The target was the YfcL protein from Alteromonadaceae.

Target sequence: MTEQQFIAYIEEIEQHFHQTVAEGSEQELFVSSYLNGHFDLMVSRALNLGIYSTEALDKAVRESLQQAFDNKELEPDDQQQVIRLWQRLNP

Starting nanobody, numbered sequentially along the chain: EVQLVESGGGLVQPGGSLTLSCAASGFLSDFILIAWYRQAPGKKRELVAYITSVDTLYYMKSVKGRFTISRDNAKNSVYLQMNSLRAEDTAVYYCAAGHRRTKRLYWGQGTLVTVSS

A model of the two together, with the target as the first chain:
């Protein structure tokens, strides 16, 4: 996809993060903020490398999350909520 | 217990600048996100800006390019530099932080910013 199409895809996902911080419950804010950090790091890396692929981004985000889960940063229920959120934002 | 204390509010003319501070009672690394909200009289509270523990930044559209959020981990503080202030920026500004372990959102008591000639 084009760089412009990729950026539009990113901005739609980031709108969800901002809306959750503005209006969400404490649990929604926690889950969304956790995912947001991983998402933004992987987006920054993709843009720096010139990789404009939603498939490559999805793989990078899932790998980044799995590494954090393997380090036991989150309880299992919270891990599931983060993965389900990513699936909703990136069908 | 987590405590957040805002400071730096005041009366300023349009086009002026202020720096708001949010001092945390614990380590900033204990928070997944630290945000500034504001609420003008008779309006809903709105998100102004946030910074994550990995330095991801967000600004609402109307303040982007005029406001800068930053943190100083040694002082356990987050700052909001507000430049080119407008009357519409008049509000009580609140610092809020999401704690990693409790998953609770903790709020300061607010600091008033008034932009008026």
């Amino acid at each position: 996809m084009t760089e412009q199409q990729f950026i539009a895809y990113i901005e739609e996902i980031e709108q969800h993060f901002h809306q959750t911080v503005a209006e969400g419950s404490e649990q929604e804010l926690f889950v969304s903020s956790y995912l947001n950090g991983h998402f933004d790091l992987m987006v920054s890396r993709a843009l720096n490398l010139g990789i404009y692929s939603t498939e490559a981004l999805d793989k990078a985000v899932r790998e980044s999350l799995q590494q954090a889960f393997d380090n036991k940063e989150l309880e299992p229920d919270d891990q599931q909520q983060v993965i389900r959120l990513w699936q909703r934002l990136n069908p | 217990e987590v405590q957040l204390v805002e400071s730096g509010g005041g009366l300023v003319q349009p086009g002026g600048s202020l720096t708001l501070s949010c001092a945390a009672s614990g380590f900033l690394s204990d928070f997944i996100l630290i945000a500034w909200y504001r609420q003008a009289p008779g309006k809903k509270r709105e998100l102004v800006a946030y910074i994550t523990s990995v330095d991801t930044l967000y600004y609402m559209k109307s303040v982007k390019g005029r406001f800068t959020i930053s943190r100083d981990n040694a002082k356990n503080s987050v700052y909001l530099q507000m430049n080119s202030l407008r009357a519409e920026d008049t509000a009580v500004y609140y610092c809020a932080a999401g704690h990693r372990r409790t998953k609770r959102l903790y709020w300061g008591q607010g600091t008033l910013v008034t932009v008026s000639s």

All structures and effects on binding described here came from computational prediction, not from experiments.

The first mutant was Gly98Pro, in the binder's CDR3, where glycine had made no stable contact with the target. Predicted binding was essentially unchanged, and the starting design remained the running best. The proline only grazed target Leu29 and Ser33. Elsewhere, binder Tyr50 gained packing against target His18 while binder Leu33 lost it against target Val21, so the small changes may have cancelled out.

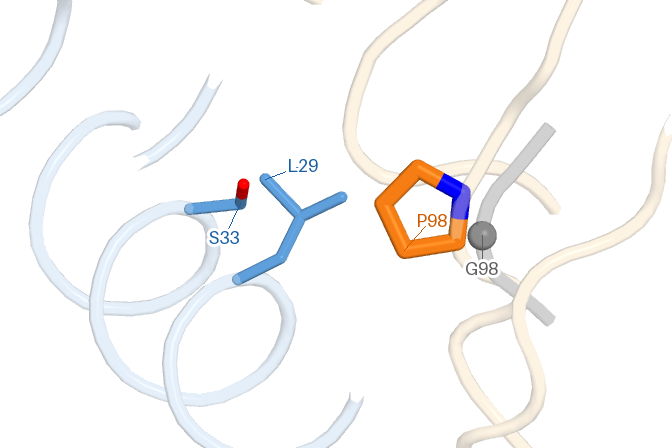
Gly98Pro is shown with the old residue in gray, the new one in orange, and target Leu29 and Ser33 in blue. These views use one predicted model apiece and draw its polar contacts as dashes; the text follows the consensus of the predictions, so the two can differ.

Tyr50Arg replaced a CDR2 tyrosine that hydrogen-bonded to target His18 and Asn36 and rested against Val21. The predicted loss was large. The binder could no longer be placed reliably, perhaps because a flexible, charged side chain was a poor substitute for a ring offering both a flat packing surface and a well-positioned hydroxyl.

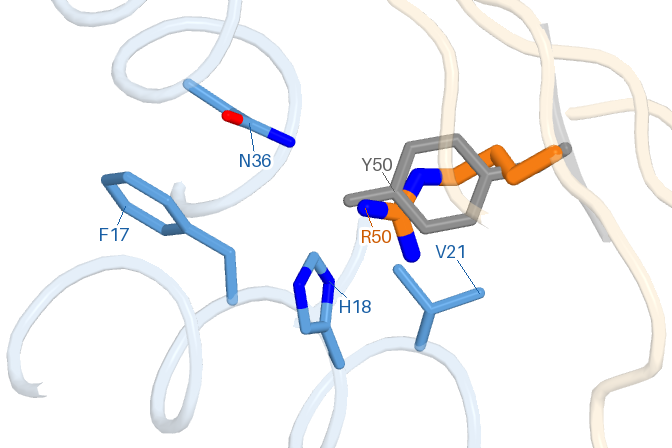
Tyr50Arg is laid onto the earlier pose, beside target Phe17, His18, Val21 and Asn36.

In CDR1, Leu33Tyr changed a leucine that lay against target Val21 and Ser33. This mutant came out far behind in the prediction. No dependable binding pose emerged, and the aromatic ring was probably too bulky for the space leucine had occupied.

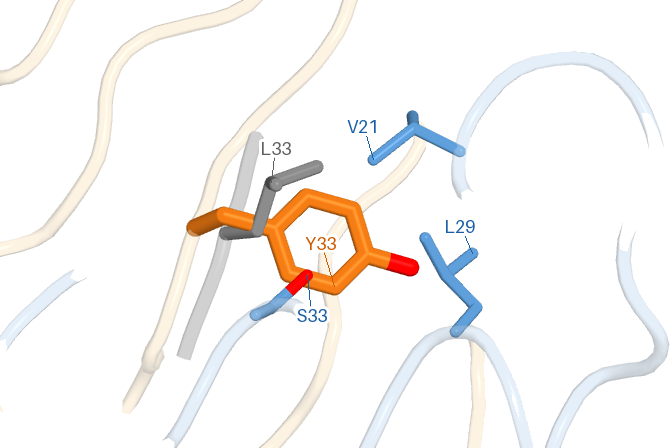
Leu33Tyr is shown with target Val21, Leu29 and Ser33.

Tyr50His put a smaller ring in place of the tyrosine that contacted target His18, Val21 and Asn36. The mutant was predicted to bind more weakly. Histidine packed against Asn36 but kept neither hydrogen bond, and the binder shifted. Its Ile32 left target Ser33 and reached Glu73 and Leu74, its Leu33 lost target Val21, and its framework Tyr37 moved a hydrogen bond from the Val21 backbone to target Ser33. Histidine was likely too short to bridge His18 and Asn36.

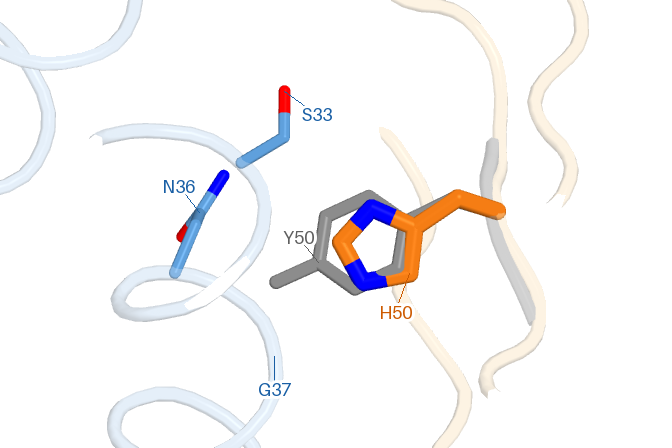
Tyr50His is shown near target Ser33, Asn36 and Gly37, with the old binder laid onto the new pose.

Lys103Leu removed the charge from a CDR3 residue that leaned on target Phe30 and formed a salt bridge with Asp78. The modelled interface deteriorated sharply, leaving no trustworthy pose. Leucine could in principle have packed against phenylalanine, but it could not pair with aspartate, which may explain the loss.

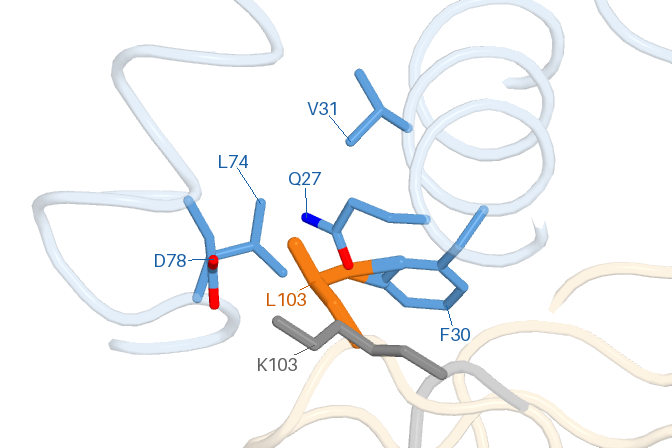
Lys103Leu is shown with target residues including Phe30, Leu74 and Asp78.

Thr56Arg+Tyr58Thr altered two CDR2 residues, the threonine touching target Asp40 and the tyrosine touching target His18. The pair was inferior by the score. Its placement was uncertain, so there was no evidence that arginine paired with Asp40. Losing the ring beside His18 may have mattered, but the two effects could not be separated.

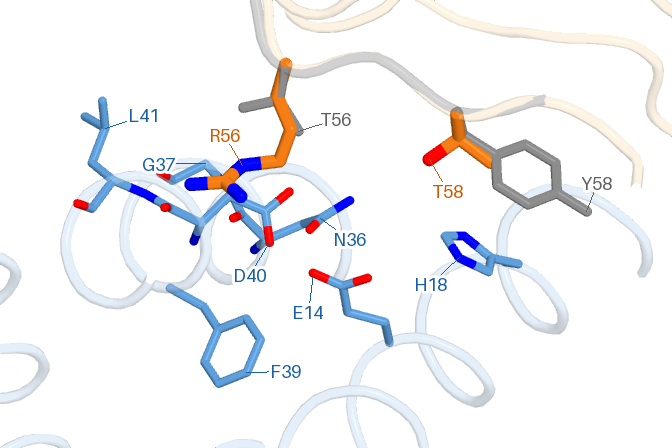
Thr56Arg+Tyr58Thr is laid onto the earlier pose, with target residues including His18 and Asp40.

Ile32Val+Leu105Ser shortened two hydrophobic side chains. Ile32 in CDR1 had sat against target Phe30, Ser33 and Tyr34, while Leu105 in CDR3 had packed against target Glu26 and Leu29 and hydrogen-bonded to Glu26 through its own backbone. The result was a predicted loss, with no well-defined pose. Reduced nonpolar contact at either position could have been responsible.

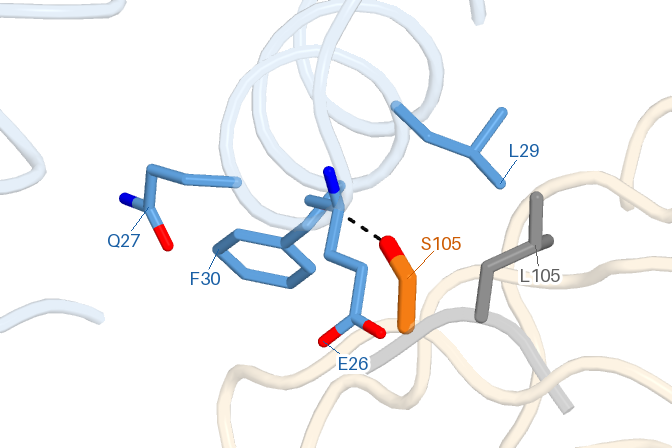
Leu105Ser is shown with target Glu26, Gln27, Leu29 and Phe30.

Leu105Asn changed only the leucine beside target Glu26 and Leu29. It came out behind the running best in the prediction, and its position on the target was unresolved. Asparagine is close to leucine in size but polar, which suggested that this site favored a hydrocarbon surface.

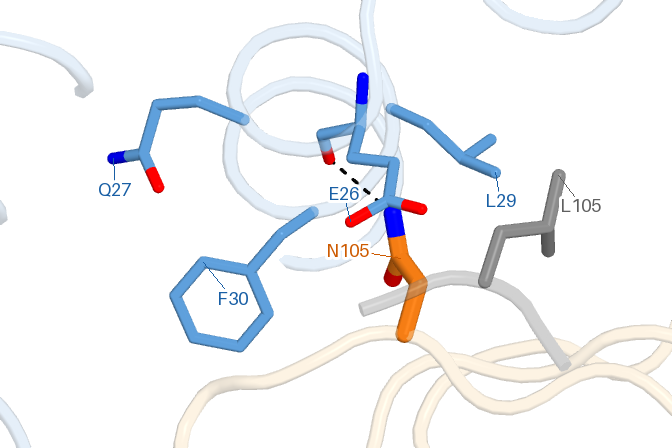
Leu105Asn is shown with target Glu26, Gln27, Leu29 and Phe30.

Ile32Leu moved the branch point of the side chain facing target Phe30, Ser33 and Tyr34. This mutant was predicted to bind much more tightly and became the running best. Leucine touched the same residues, and binder Tyr50 added packing against target His18. Those contacts hardly explained so large a gain, though branching farther from the backbone may have allowed a closer fit against the aromatic rings.

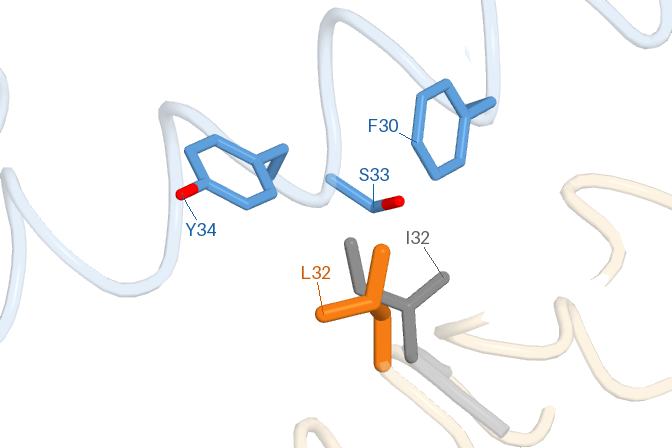
Ile32Leu is shown with target Phe30, Ser33 and Tyr34.

With Leu32 carried forward, Leu57Lys+Lys103Arg changed a CDR2 leucine with no lasting target contact and the lysine that met target Phe30 and Asp78. The mutant was far inferior by the score and could not be positioned with confidence. Arginine preserved the charge, so its larger head group may have fitted poorly, but the lysine at position 57 could also have been the cause.

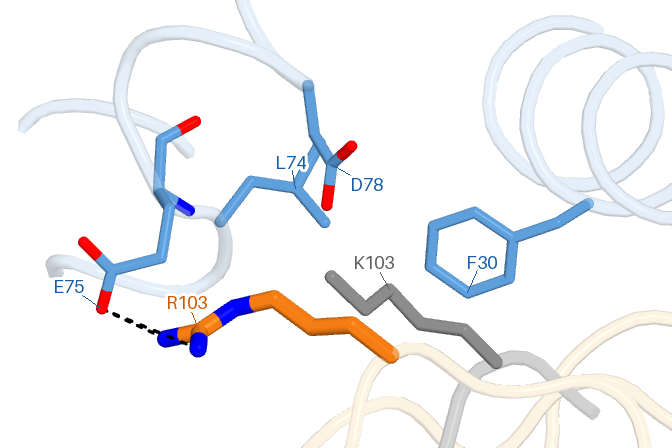
Lys103Arg is shown with target Phe30, Leu74, Glu75 and Asp78.

Leu33Tyr+Arg100Glu replaced the leucine next to target Val21 and Ser33 and reversed the charge of a CDR3 arginine that only brushed target Phe30. A large predicted loss followed, without a reliable pose. Leu33Tyr had behaved similarly alone, so crowding by tyrosine was a plausible cause, while the glutamate's role remained unknown.

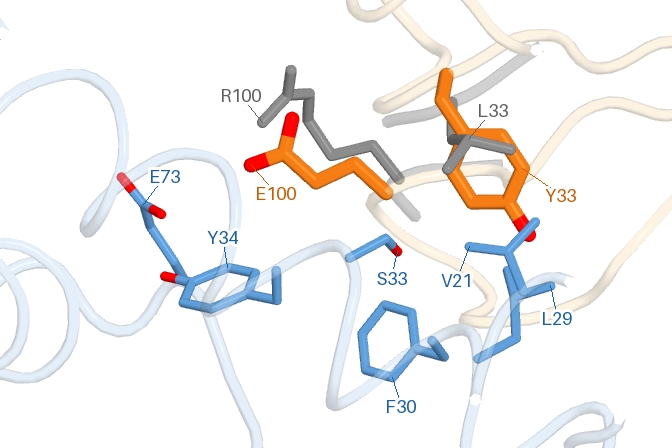
Leu33Tyr+Arg100Glu is laid onto the earlier pose, with target residues including Val21, Phe30, Ser33 and Glu73.

Asp30Glu+Gly98Pro changed one residue in CDR1 and one in CDR3, neither in consistent contact with the target. The modelled interface improved, and both mutations joined Leu32 in the running best. Glu30 still had no regular partner, whereas Pro98 now packed against target Leu29. Proline may have added nonpolar contact and stiffened the loop, but it had made little difference alone in the starting design, so the gain could not be assigned to either mutation.

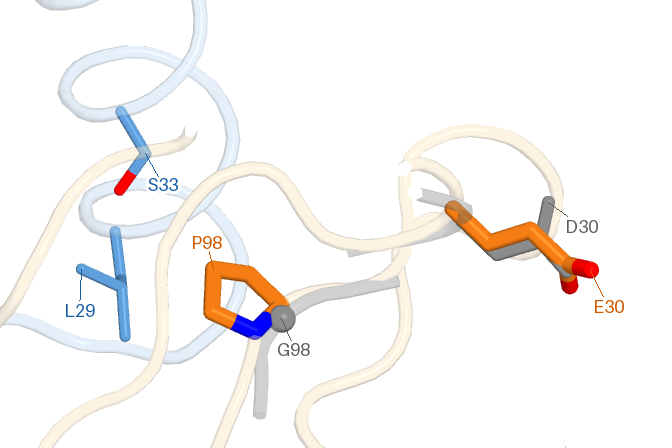
Asp30Glu+Gly98Pro is shown with target Leu29 and Ser33.

Leu32Asn+Thr52Asn replaced the leucine against target Phe30, Ser33 and Tyr34 and a CDR2 threonine that lightly touched target Asn36 and Asp40. It came out about level in the prediction and was not kept. Asn32 lost the aromatic contacts but packed against and hydrogen-bonded to target Ser33, while Asn52 hydrogen-bonded to target Asp40. Binder Lys103 also gained a salt bridge to target Glu75. These polar interactions may have offset the lost packing.

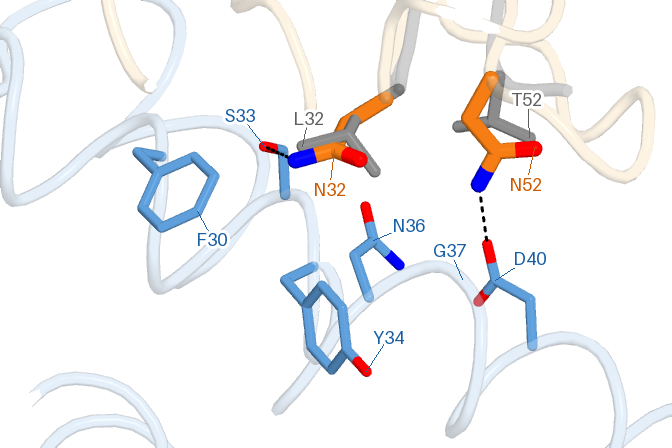
Leu32Asn+Thr52Asn is shown with target residues including Phe30, Ser33, Tyr34 and Asp40.

Arg100Leu put a hydrophobic residue where arginine had skimmed target Phe30. There was no clear predicted gain or loss, so the running best stood. Leucine settled against target Tyr34 and Glu73, and binder Lys103 formed a salt bridge with target Glu75. Why the added contacts brought no benefit was unclear.

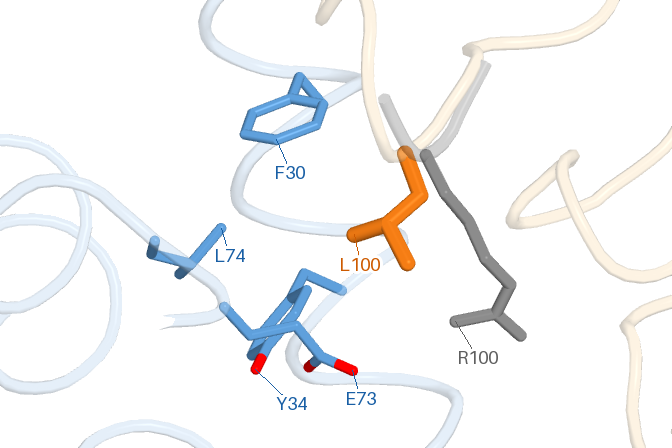
Arg100Leu is shown with target Phe30, Tyr34, Glu73 and Leu74.

Leu32Trp enlarged the side chain lying against target Phe30, Ser33 and Tyr34. The mutant was predicted to bind far more weakly. Tryptophan reached the same partners, but neighboring binder Leu33 lost its contact with target Ser33, suggesting that the large ring disturbed the local fit.

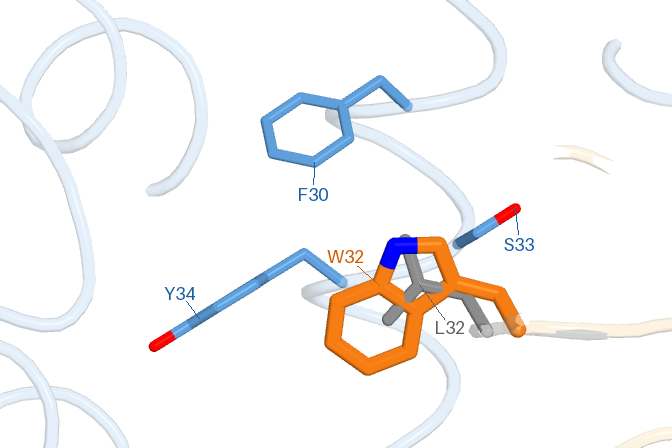
Leu32Trp is shown with target Phe30, Ser33 and Tyr34.

Arg101Ala trimmed a CDR3 arginine that had no persistent contact with the target. It was about equal by the score and was not carried forward. Alanine had no such contact either, so this side chain probably contributed little to the interface.

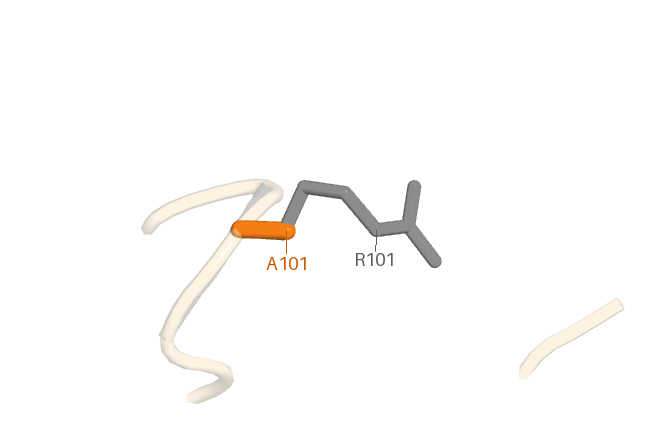
Arg101Ala is shown with no target residue close enough to be drawn.

Leu33Gln+Leu105Lys introduced polar ends where binder Leu33 touched target Ser33 and binder Leu105 touched target Glu26 and Leu29. The modelled interface deteriorated. Gln33 nevertheless kept the packing and added a hydrogen bond to target Asn36, while Lys105 retained both the packing and the backbone hydrogen bond. The contacts did not explain the loss, although partly burying either polar group may have carried a cost.

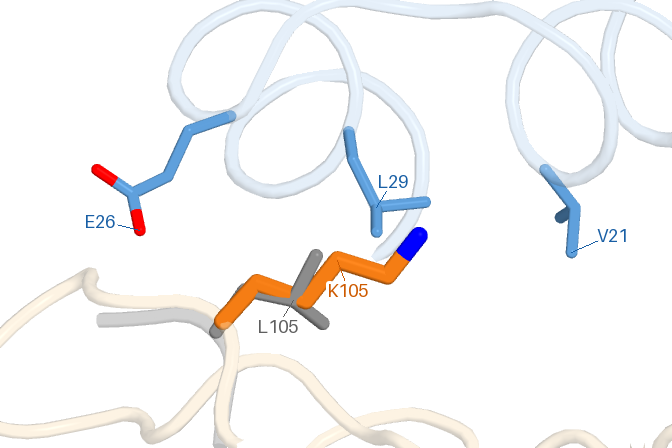
Leu105Lys is shown with target Val21, Glu26 and Leu29.

The best design overall was Asp30Glu+Ile32Leu+Gly98Pro. It had a confidently modelled interface and was predicted to bind much more tightly than the starting nanobody.

Final sequence: EVQLVESGGGLVQPGGSLTLSCAASGFLSEFLLIAWYRQAPGKKRELVAYITSVDTLYYMKSVKGRFTISRDNAKNSVYLQMNSLRAEDTAVYYCAAPHRRTKRLYWGQGTLVTVSS

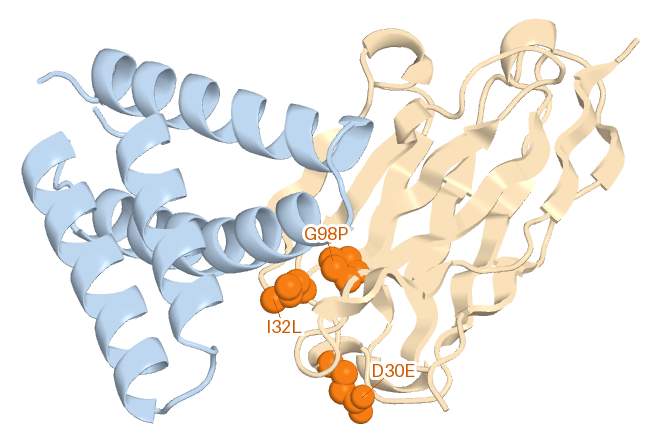
The final complex is shown with the target in pale blue, the binder in pale orange, and the side chains that differ from the start as orange spheres.

Overall, the predictions favored medium-sized aliphatic side chains against this largely helical target surface. Leucine at binder position 32, facing target Phe30, Ser33 and Tyr34, gave the clearest predicted gain, though asparagine was tolerated there alongside Thr52Asn. Leucine was also preferred at position 33, beside target Ser33, and at position 105, beside target Glu26 and Leu29. Binder Pro98 added packing against Leu29 and was favored together with Glu30 once Leu32 was present.

Around these residues, the predictions favored keeping binder Tyr50 against target His18 and Val21, and binder Lys103 against target Phe30 and Asp78. The final interface also used framework Tyr37 and Leu47 around target Val21, neither of which was varied, along with binder Thr56 against target Asp40 and binder Tyr58 against target His18.

The predictions argued against bulky aromatics at binder positions 32 and 33, arginine or histidine at 50, leucine at 103, and polar replacements at 105. Single mutations at 100 and 101 made little difference, and additional contacts did not by themselves mean tighter predicted binding.